Q: How does the starting antibody Fv sit on its target, a tail assembly chaperone from Thomasclavelia spiroformis?

Target: MELTINGKVYQFKASIAFMRLANNLVEEKVDNTNLAQKVGLRYLIAGLIDGDVEQLINALDFMNTGFDQRLTRKEIEDFIEDENVDVDGIFEMVLDFLSKANVSKRTYNVLMEQVNREKARRKAMMKA

Starting design: VH: EVQLQQSGPVLVKPGASVKISCKASGYASTSLDFHWVRQSNGKSLEWIGRIHTVLDKTSYKHNFKDKASLTVDKSSSTAYMELHSLTSEDSAVYYCARALFKYWGQGTTLTVSS VL: QAVVTQESALTTSPGETVTLTCRSSTGDVTSSNFANWVQEKPDHLFTGLIAGTVNRLPGVPARFSGSLIGDKAALTITGAQTEDEAIYFCALFINKERVFGGGTKLTVL

Here is the predicted structure of the unmutated complex.
């Protein structure tokens, strides 16, 4: 995945480094233990589905990690704030990319299944 | 395979309203946005608008704000476009598209005639 | 109102490289315009090729590439094939709206 920002081409990859950076944002306790499980990738993707701009910034920053042409978070923020930028298109592109990547596609599919189950539960409750 | 299945052709008189459906299946059912586009007389395409299937947020091209109303049935992955106050200028083939315009429906021919 | 302009027709031969362009009436095309390229084959068979100016969509053959060239978005077909004969539309994001060009009819002889 690539974006051109201020005339420079930047690359993005759903890498293991991306997954680790995302997972370091959020932890949940493992049941019946004092251990914490890093679940930040799930929360990042859920935020992207909900149109959370902070998660879009995190996704772009973390996916650019490890490339020679580096974006700063300030450059990402300025790009997203530009009224001429198709922010909705960027959300759609990032989610499409993550839905297919080996490190993220399972998490994406689990979230979409949960969204579909919640819709079905609400529909069944309304008929009851 | 990805499929976007649209409702059949429609013939109506001026002033009527119509509702066109687009059902997503396969990979297209996992995308979040439905886009709607029309093609008049096999000419250029016009973007009508989009709807986000989780947030129900809509965006319209300025000249379609009072012409089109976009809705979605989240449980069936079906989007709807209602077209209001039809004139002969609205006669066109109407398409839905998803996944960054990767996948398109087969089109719905709308004919508005007196 | 913004106008997006494409070549009306281009002719190429199998194995040749051809470049289609997409210009905006409002100024230079940049990545902010989030260019899309869409192929229409006979009987209204539409499929997307490129999104976000440079990103090839899944299943699209590697011979298709998107870029910015000068002040325009471009679709390059490297090693054109006879099945590439089609109409190609670009769409640009301009002033919070999507604007399609008139389409380029590509003939492969």
């Amino acid at each position: 995945m690539e974006l051109t920002i201020n005339g420079k081409v930047y690359q993005f990859k759903a890498s293991i480094a991306f997954m680790r950076l995302a997972n370091n944002l959020v932890e949940e306790k493992v049941d019946n233990t004092n251990l914490a499980q890093k679940v930040g990738l799930r929360y990042l993707i859920a935020g992207l589905i909900d149109g959370d701009v902070e998660q879009l910034i995190n996704a772009l920053d973390f996916m650019n990690t490890g490339f020679d042409q580096r974006l700063t978070r300030k450059e990402i923020e300025d790009f997203i704030e530009d009224e001429n930028v198709d922010v909705d298109g960027i959300f759609e592109m990032v989610l499409d990319f993550l839905s297919k990547a080996n490190v993220s596609k399972r998490t994406y599919n689990v979230l979409m299944e949960q969204v579909n189950r919640e819709k079905a539960r609400r529909k069944a409750m309304m008929k009851a | 395979e990805v499929q976007l299945q649209q409702s059949g052709p429609v013939l109506v008189k001026p002033g009527a309203s119509v509702k066109i459906s687009c059902k997503a299946s396969g990979y297209a059912s996992t995308s979040l946005d439905f886009h709607w586009v029309r093609q008049s007389n096999g000419k250029s395409l016009e973007w009508i608008g989009r709807i986000h299937t989780v947030l129900d947020k809509t965006s319209y091209k300025h000249n379609f704000k009072d012409k089109a109303s976009l809705t979605v049935d989240k449980s069936s992955s079906t989007a709807y476009m209602e077209l209001h106050s039809l004139t002969s200028e609205d006669s066109a083939v109407y398409y839905c598209a998803r996944a960054l315009f990767k996948y398109w429906g087969q089109g719905t021919t709308l004919t508005v005639s007196s | 109102q913004a106008v997006v302009t494409q070549e009306s027709a281009l002719t190429t031969s199998p194995g040749e490289t051809v470049t289609l362009t997409c210009r905006s009436s409002t100024g230079d095309v940049t990545s902010s315009n989030f260019a899309n390229w869409v192929q229409e084959k006979p009987d209204h068979l539409f499929t997307g090729l490129i999104a976000g100016t440079v990103n090839r969509l899944p299943g699209v053959p590697a011979r298709f590439s998107g870029s910015l060239i000068g002040d325009k978005a471009a679709l390059t077909i490297t090693g054109a094939q006879t099945e590439d004969e089609a109409i190609y539309f670009c769409a640009l994001f301009i002033n919070k709206e999507r604007v399609f060009g008139g389409g380029t009819k590509l003939t492969v002889l």

A: Every structure and outcome here is predicted rather than measured. Numbering is sequential along each chain; HC and LC mark the binder's heavy and light chains, and unmarked residues are the target's.

HC Leu32 rests on a hydrophobic patch formed by Ile49, Leu95 and Met112, while HC Leu100 lies against the helix bearing Glu92, Met93 and Asp96. HC Arg50 and LC Arg98 form salt bridges with Asp88 and Asp86, respectively. The LC also covers the loop around Val85 and the target's first strand.

Q: What does phenylalanine in place of HC Asp33 do?

A: The aspartate presses against Glu92, another negative charge. The modelled interaction gets far stronger, and this mutant becomes the current lead. The ring lies against Asp88 and Glu92, probably replacing repulsion with useful packing.

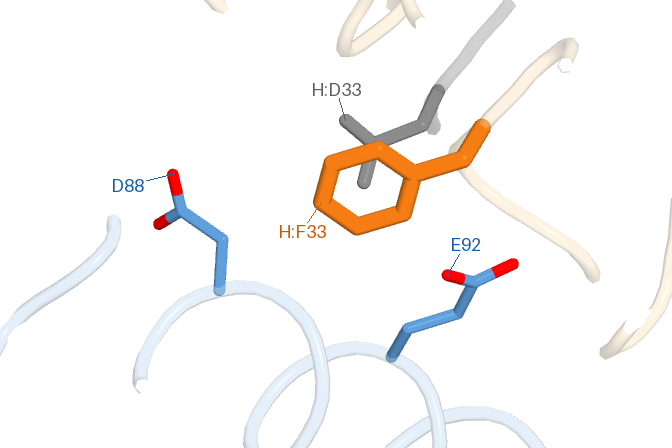
Phenylalanine (orange) in place of HC Asp33 (gray), with the target's Asp88 and Glu92 in blue. Dashes in these pictures mark polar contacts in a single prediction; the description keeps to bonds found in a majority of the models.

Q: What about asparagine in place of HC Phe33, with lysine in place of HC Leu55?

A: The ring touches Asp88 and Glu92, and the leucine touches Asp50. This mutant ranks worse. Asparagine hydrogen-bonds to Glu92 and lysine to the Asp50 backbone. These bonds may not repay the lost nonpolar surface, though neither mutation can be blamed alone.

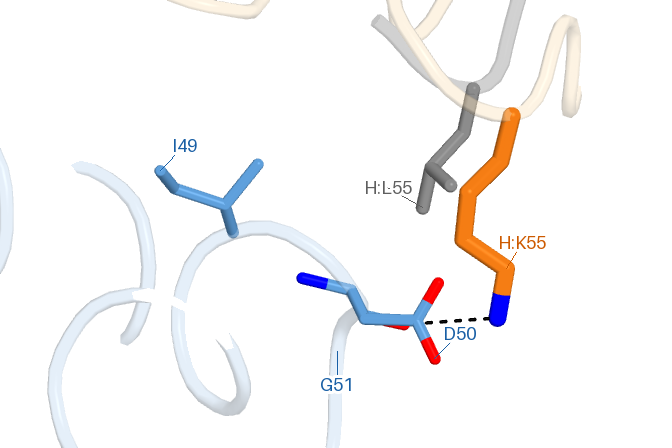
Lysine in place of HC Leu55, with Ile49, Asp50 and Gly51.

Q: And methionine in place of LC Phe34, with lysine in place of LC Asn55?

A: The phenylalanine contacts Phe79, Val85, Asp86 and Ile90, and the asparagine hydrogen-bonds to the Glu2 backbone. The pair underperforms in silico. Methionine settles on Met93 while lysine only grazes Asp96 and Phe97, so both positions seem to surrender more than they gain.

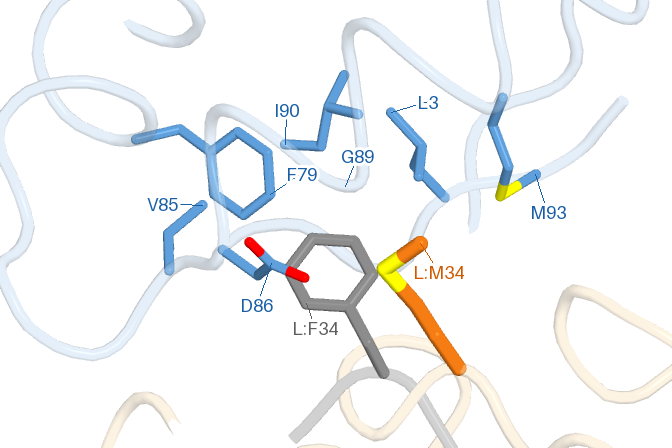
Methionine in place of LC Phe34, with Phe79, Ile90 and Met93.

Q: How about glycine in place of LC Ser32, with leucine in place of LC Phe34?

A: The serine skims Phe79, Asp82, Asn84 and Val85, and the ring spans Phe79, Val85, Asp86 and Ile90. The mutant ranks better, so both mutations enter the current lead. Glycine makes a backbone-to-backbone hydrogen bond with Asp86, and leucine fits against Asp86, Gly89 and Ile90. Together, the smaller residues may let the loop sit closer.

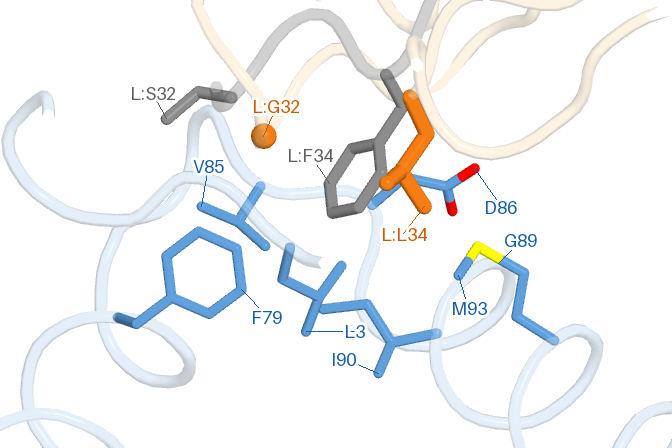
Glycine in place of LC Ser32 and leucine in place of LC Phe34, with Asp86, Gly89 and Ile90.

Q: What happens with tyrosine in place of HC Arg50?

A: The arginine forms salt bridges with Asp86 and Asp88. The ranking hardly moves, and the current lead stays. Tyrosine touches Asp88 and hydrogen-bonds to it, apparently an adequate substitute for the charge.

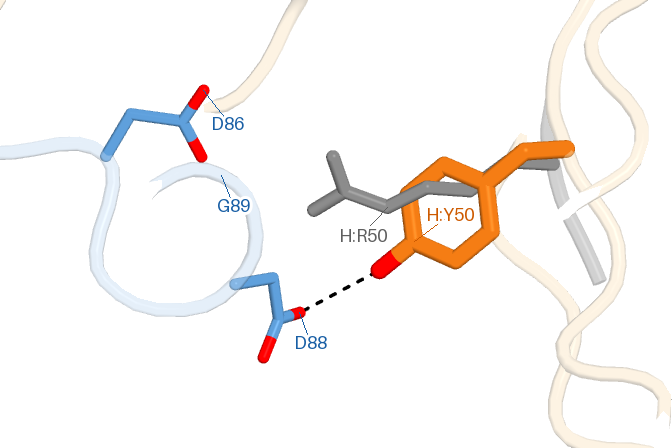
Tyrosine in place of HC Arg50, with Asp86, Asp88 and Gly89.

Q: And isoleucine in place of HC Thr30, with proline in place of LC Gly32?

A: The old residues hydrogen-bond through their backbones to Tyr108 and Asp86, respectively. This mutant is about level by the score and is not kept. Isoleucine retains its bond and leans on Tyr108; proline trades the Asp86 bond for contact with Asn84 and Val85. Added packing may offset that loss.

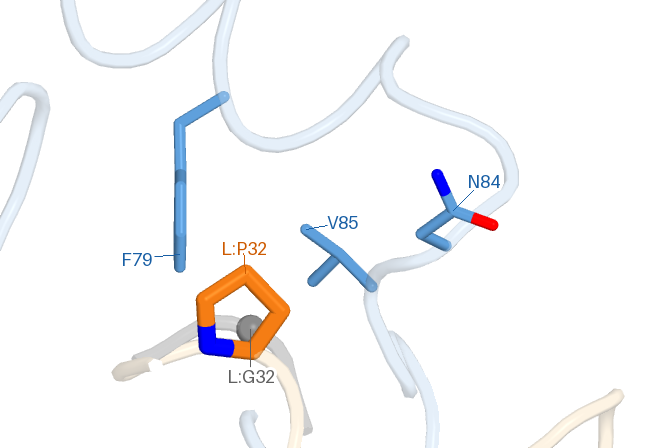
Proline in place of LC Gly32, with Phe79, Asn84 and Val85.

Q: What of leucine in place of LC Gly32, with arginine in place of LC Asn55?

A: Glycine bonds to the backbone of Asp86, and asparagine to that of Glu2. The modelled interaction gets weaker. Leucine reaches Phe79, while arginine pairs with Asp96, touches Phe97 and bonds to the Met93 backbone. Both original bonds vanish, as does the HC Arg50 bridge to Asp88, suggesting that the larger residues shift the fit.

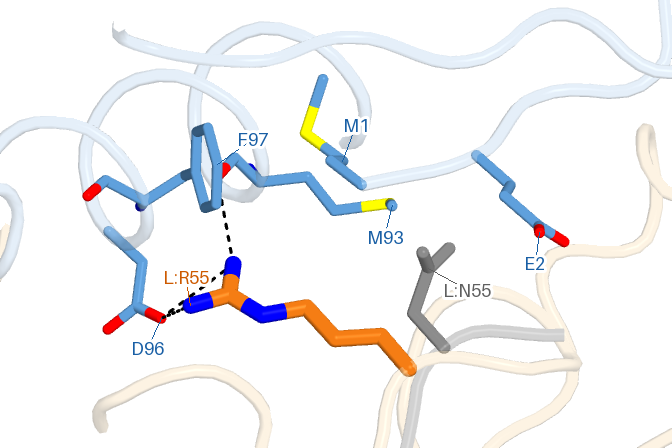
Arginine in place of LC Asn55, with Glu2, Met93, Asp96 and Phe97.

Q: How does serine in place of HC Leu32 fare?

A: The leucine nestles among Ile49, Leu95 and Met112. By the score, the mutant is inferior. Serine merely brushes Glu92, Leu95 and Tyr108, and is probably too small and polar to cover the hydrophobic patch.

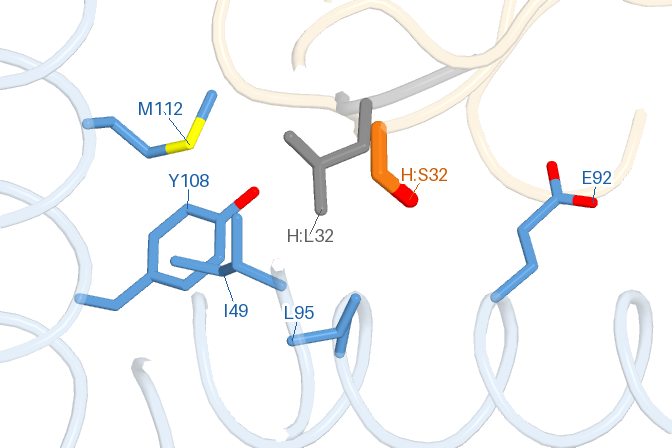
Serine in place of HC Leu32, with Ile49, Leu95 and Met112.

Q: And phenylalanine in place of HC His52?

A: The histidine touches Ile49 and hydrogen-bonds to its backbone. This one ranks worse. Phenylalanine still meets Ile49 but cannot make that bond, a likely cause of the drop. HC Leu55 also loses contact with Asp50.

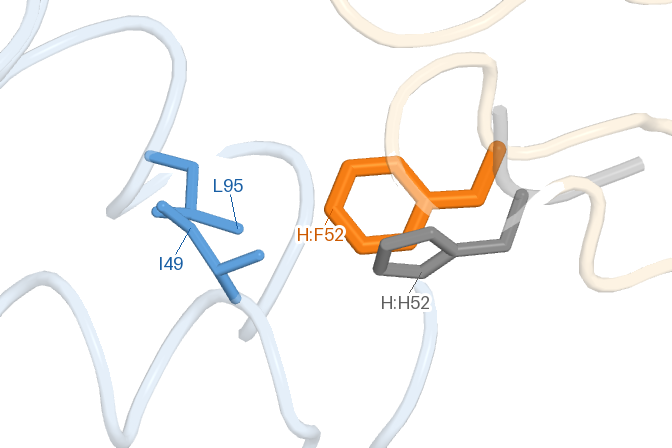
Phenylalanine in place of HC His52, with Ile49 and Leu95.

Q: What about arginine in place of HC Phe33, with tyrosine in place of LC Gly32?

A: The phenylalanine rests on Glu92, and the glycine bonds to Asp86. The modelled interaction gets far weaker. Arginine touches Glu92 and bridges to Asp88, while HC Lys57 loses its own bridge there. Tyrosine hydrogen-bonds to Asn6 and contacts Phe79, Asp82 and Val85. Its bulk may displace the LC loop, but the contacts do not explain so large a drop.

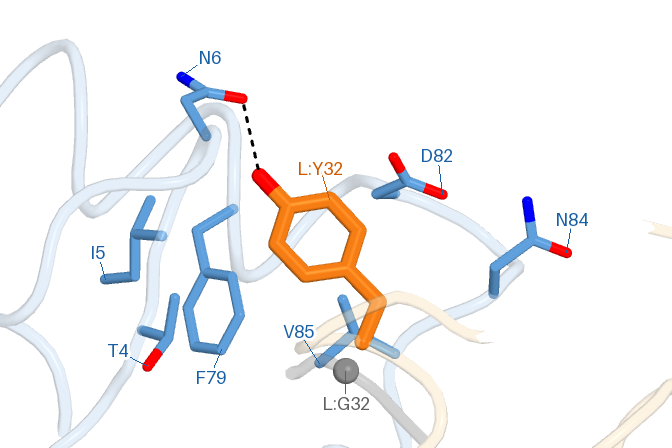
Tyrosine in place of LC Gly32, with Asn6, Phe79, Asp82 and Val85.

Q: What does glycine in place of LC Ser31 do?

A: The serine touches Thr4 and hydrogen-bonds to its backbone. The mutant outperforms in silico and becomes the current lead. Glycine scarcely reaches Thr4, but LC Leu34 gains contact with Met93 and LC Asn55 with Glu2. A more flexible loop may seat these neighbours better, although HC Lys57 lets go of Asp88 and LC Pro58 of Lys100.

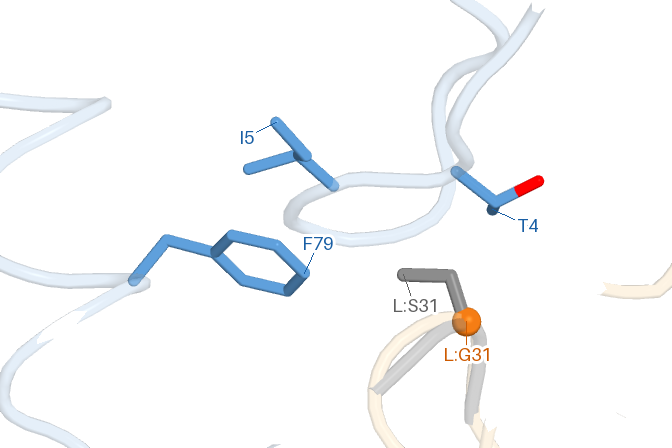
Glycine in place of LC Ser31, with Thr4, Ile5 and Phe79.

Q: And tyrosine in place of HC Leu55?

A: The leucine lies against Asp50. The mutant ranks about the same, so leucine stays. Tyrosine adds Ile49 contact and a hydrogen bond to Asp50, perhaps offset by HC Tyr27 losing its bond to Asp96.

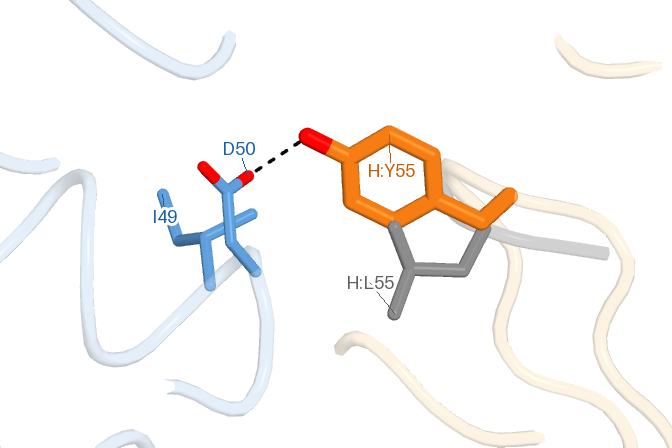
Tyrosine in place of HC Leu55, with Ile49 and Asp50.

Q: How about phenylalanine in place of HC Leu55, with glutamate in place of LC Gly32?

A: The old residues engage Asp50 and the Asp86 backbone, respectively. The pair underperforms in silico. Phenylalanine keeps the Asp50 contact, while glutamate leaves Asp86 for Phe79 and a bond to the Asn6 backbone. A long acidic side chain may suit this acidic region poorly, though its effect is not isolated.

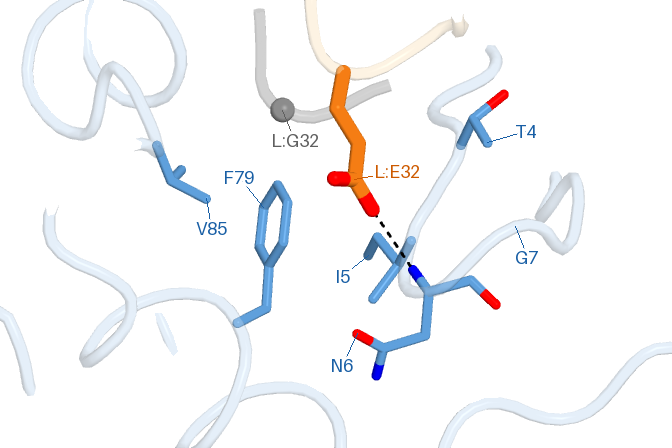
Glutamate in place of LC Gly32, with Asn6, Phe79 and Val85.

Q: What happens with isoleucine in place of HC Tyr27?

A: The tyrosine hydrogen-bonds to Asp96 and Ser99 and leans on Lys100. The modelled interaction is essentially unchanged, and the current lead stands. Isoleucine finds no consistent partner, suggesting that those contacts contribute little.

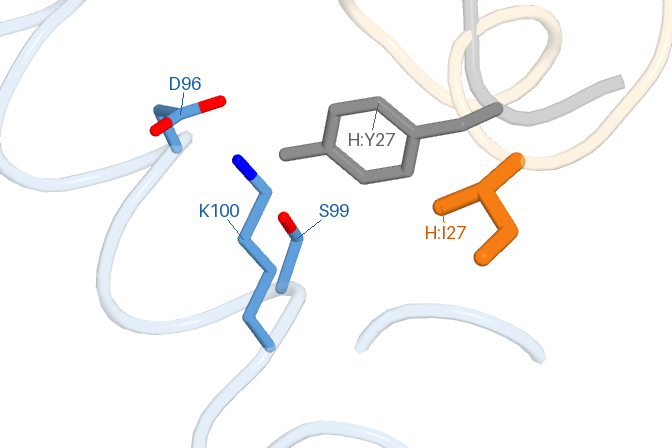
Isoleucine in place of HC Tyr27, with Asp96, Ser99 and Lys100.

Q: And phenylalanine in place of HC Ser31?

A: The serine just grazes Tyr108. The mutant roughly ties with the current lead and is not kept. Even the ring only skims Asp96 and Tyr108, so this position seems peripheral.

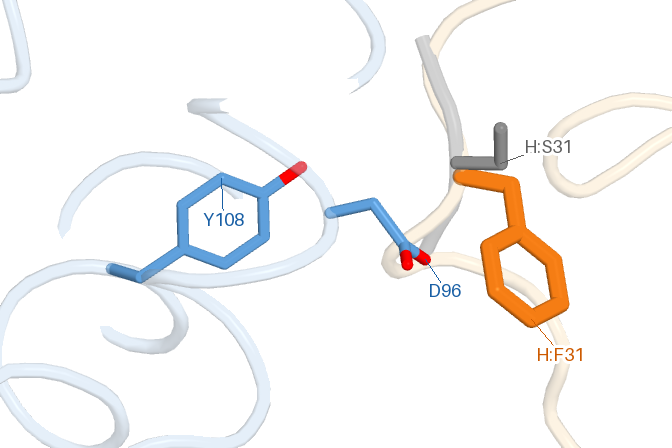
Phenylalanine in place of HC Ser31, with Asp96 and Tyr108.

Q: Which design comes out best overall?

A: It carries phenylalanine in place of HC Asp33, glycine in place of both LC Ser31 and LC Ser32, and leucine in place of LC Phe34. It ranks far better than the start, with a confidently predicted interface.

Final design: VH: EVQLQQSGPVLVKPGASVKISCKASGYASTSLFFHWVRQSNGKSLEWIGRIHTVLDKTSYKHNFKDKASLTVDKSSSTAYMELHSLTSEDSAVYYCARALFKYWGQGTTLTVSS VL: QAVVTQESALTTSPGETVTLTCRSSTGDVTGGNLANWVQEKPDHLFTGLIAGTVNRLPGVPARFSGSLIGDKAALTITGAQTEDEAIYFCALFINKERVFGGGTKLTVL

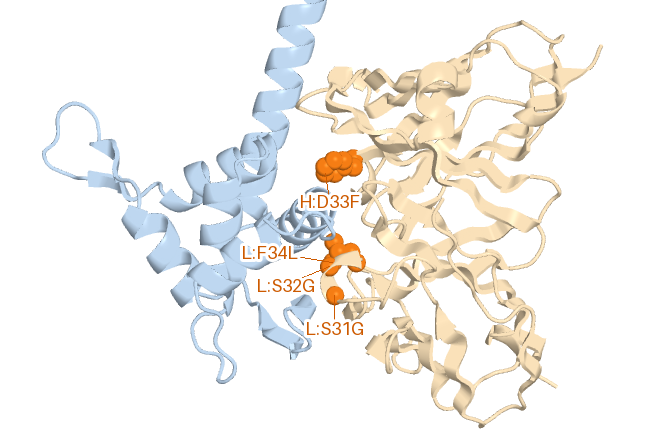
The final complex, with the target pale blue, the binder pale orange and the changed side chains as orange spheres.

Q: What does this target want from a binder?

A: The predictions favor hydrophobic side chains at HC Leu32, covering Ile49, Leu95 and Met112, and at HC Phe33, against Glu92. They also favor a hydrogen-bond donor such as HC His52 facing the Ile49 backbone. On the LC, they prefer a compact loop, with glycines at positions 31 and 32 and leucine at 34 against Ile90 and Met93. HC Leu100, LC Phe93 and LC Arg98 also line the interface, but go untested.

The predictions argue against an acid beside Glu92 or a small polar residue on the hydrophobic patch. They also disfavor large residues at LC position 32 and long basic ones in place of LC Asn55, though that evidence comes only from paired mutations. HC positions 27, 31, 50 and 55 each tolerate a substitution, and extra hydrogen bonds or salt bridges alone do not ensure stronger predicted binding.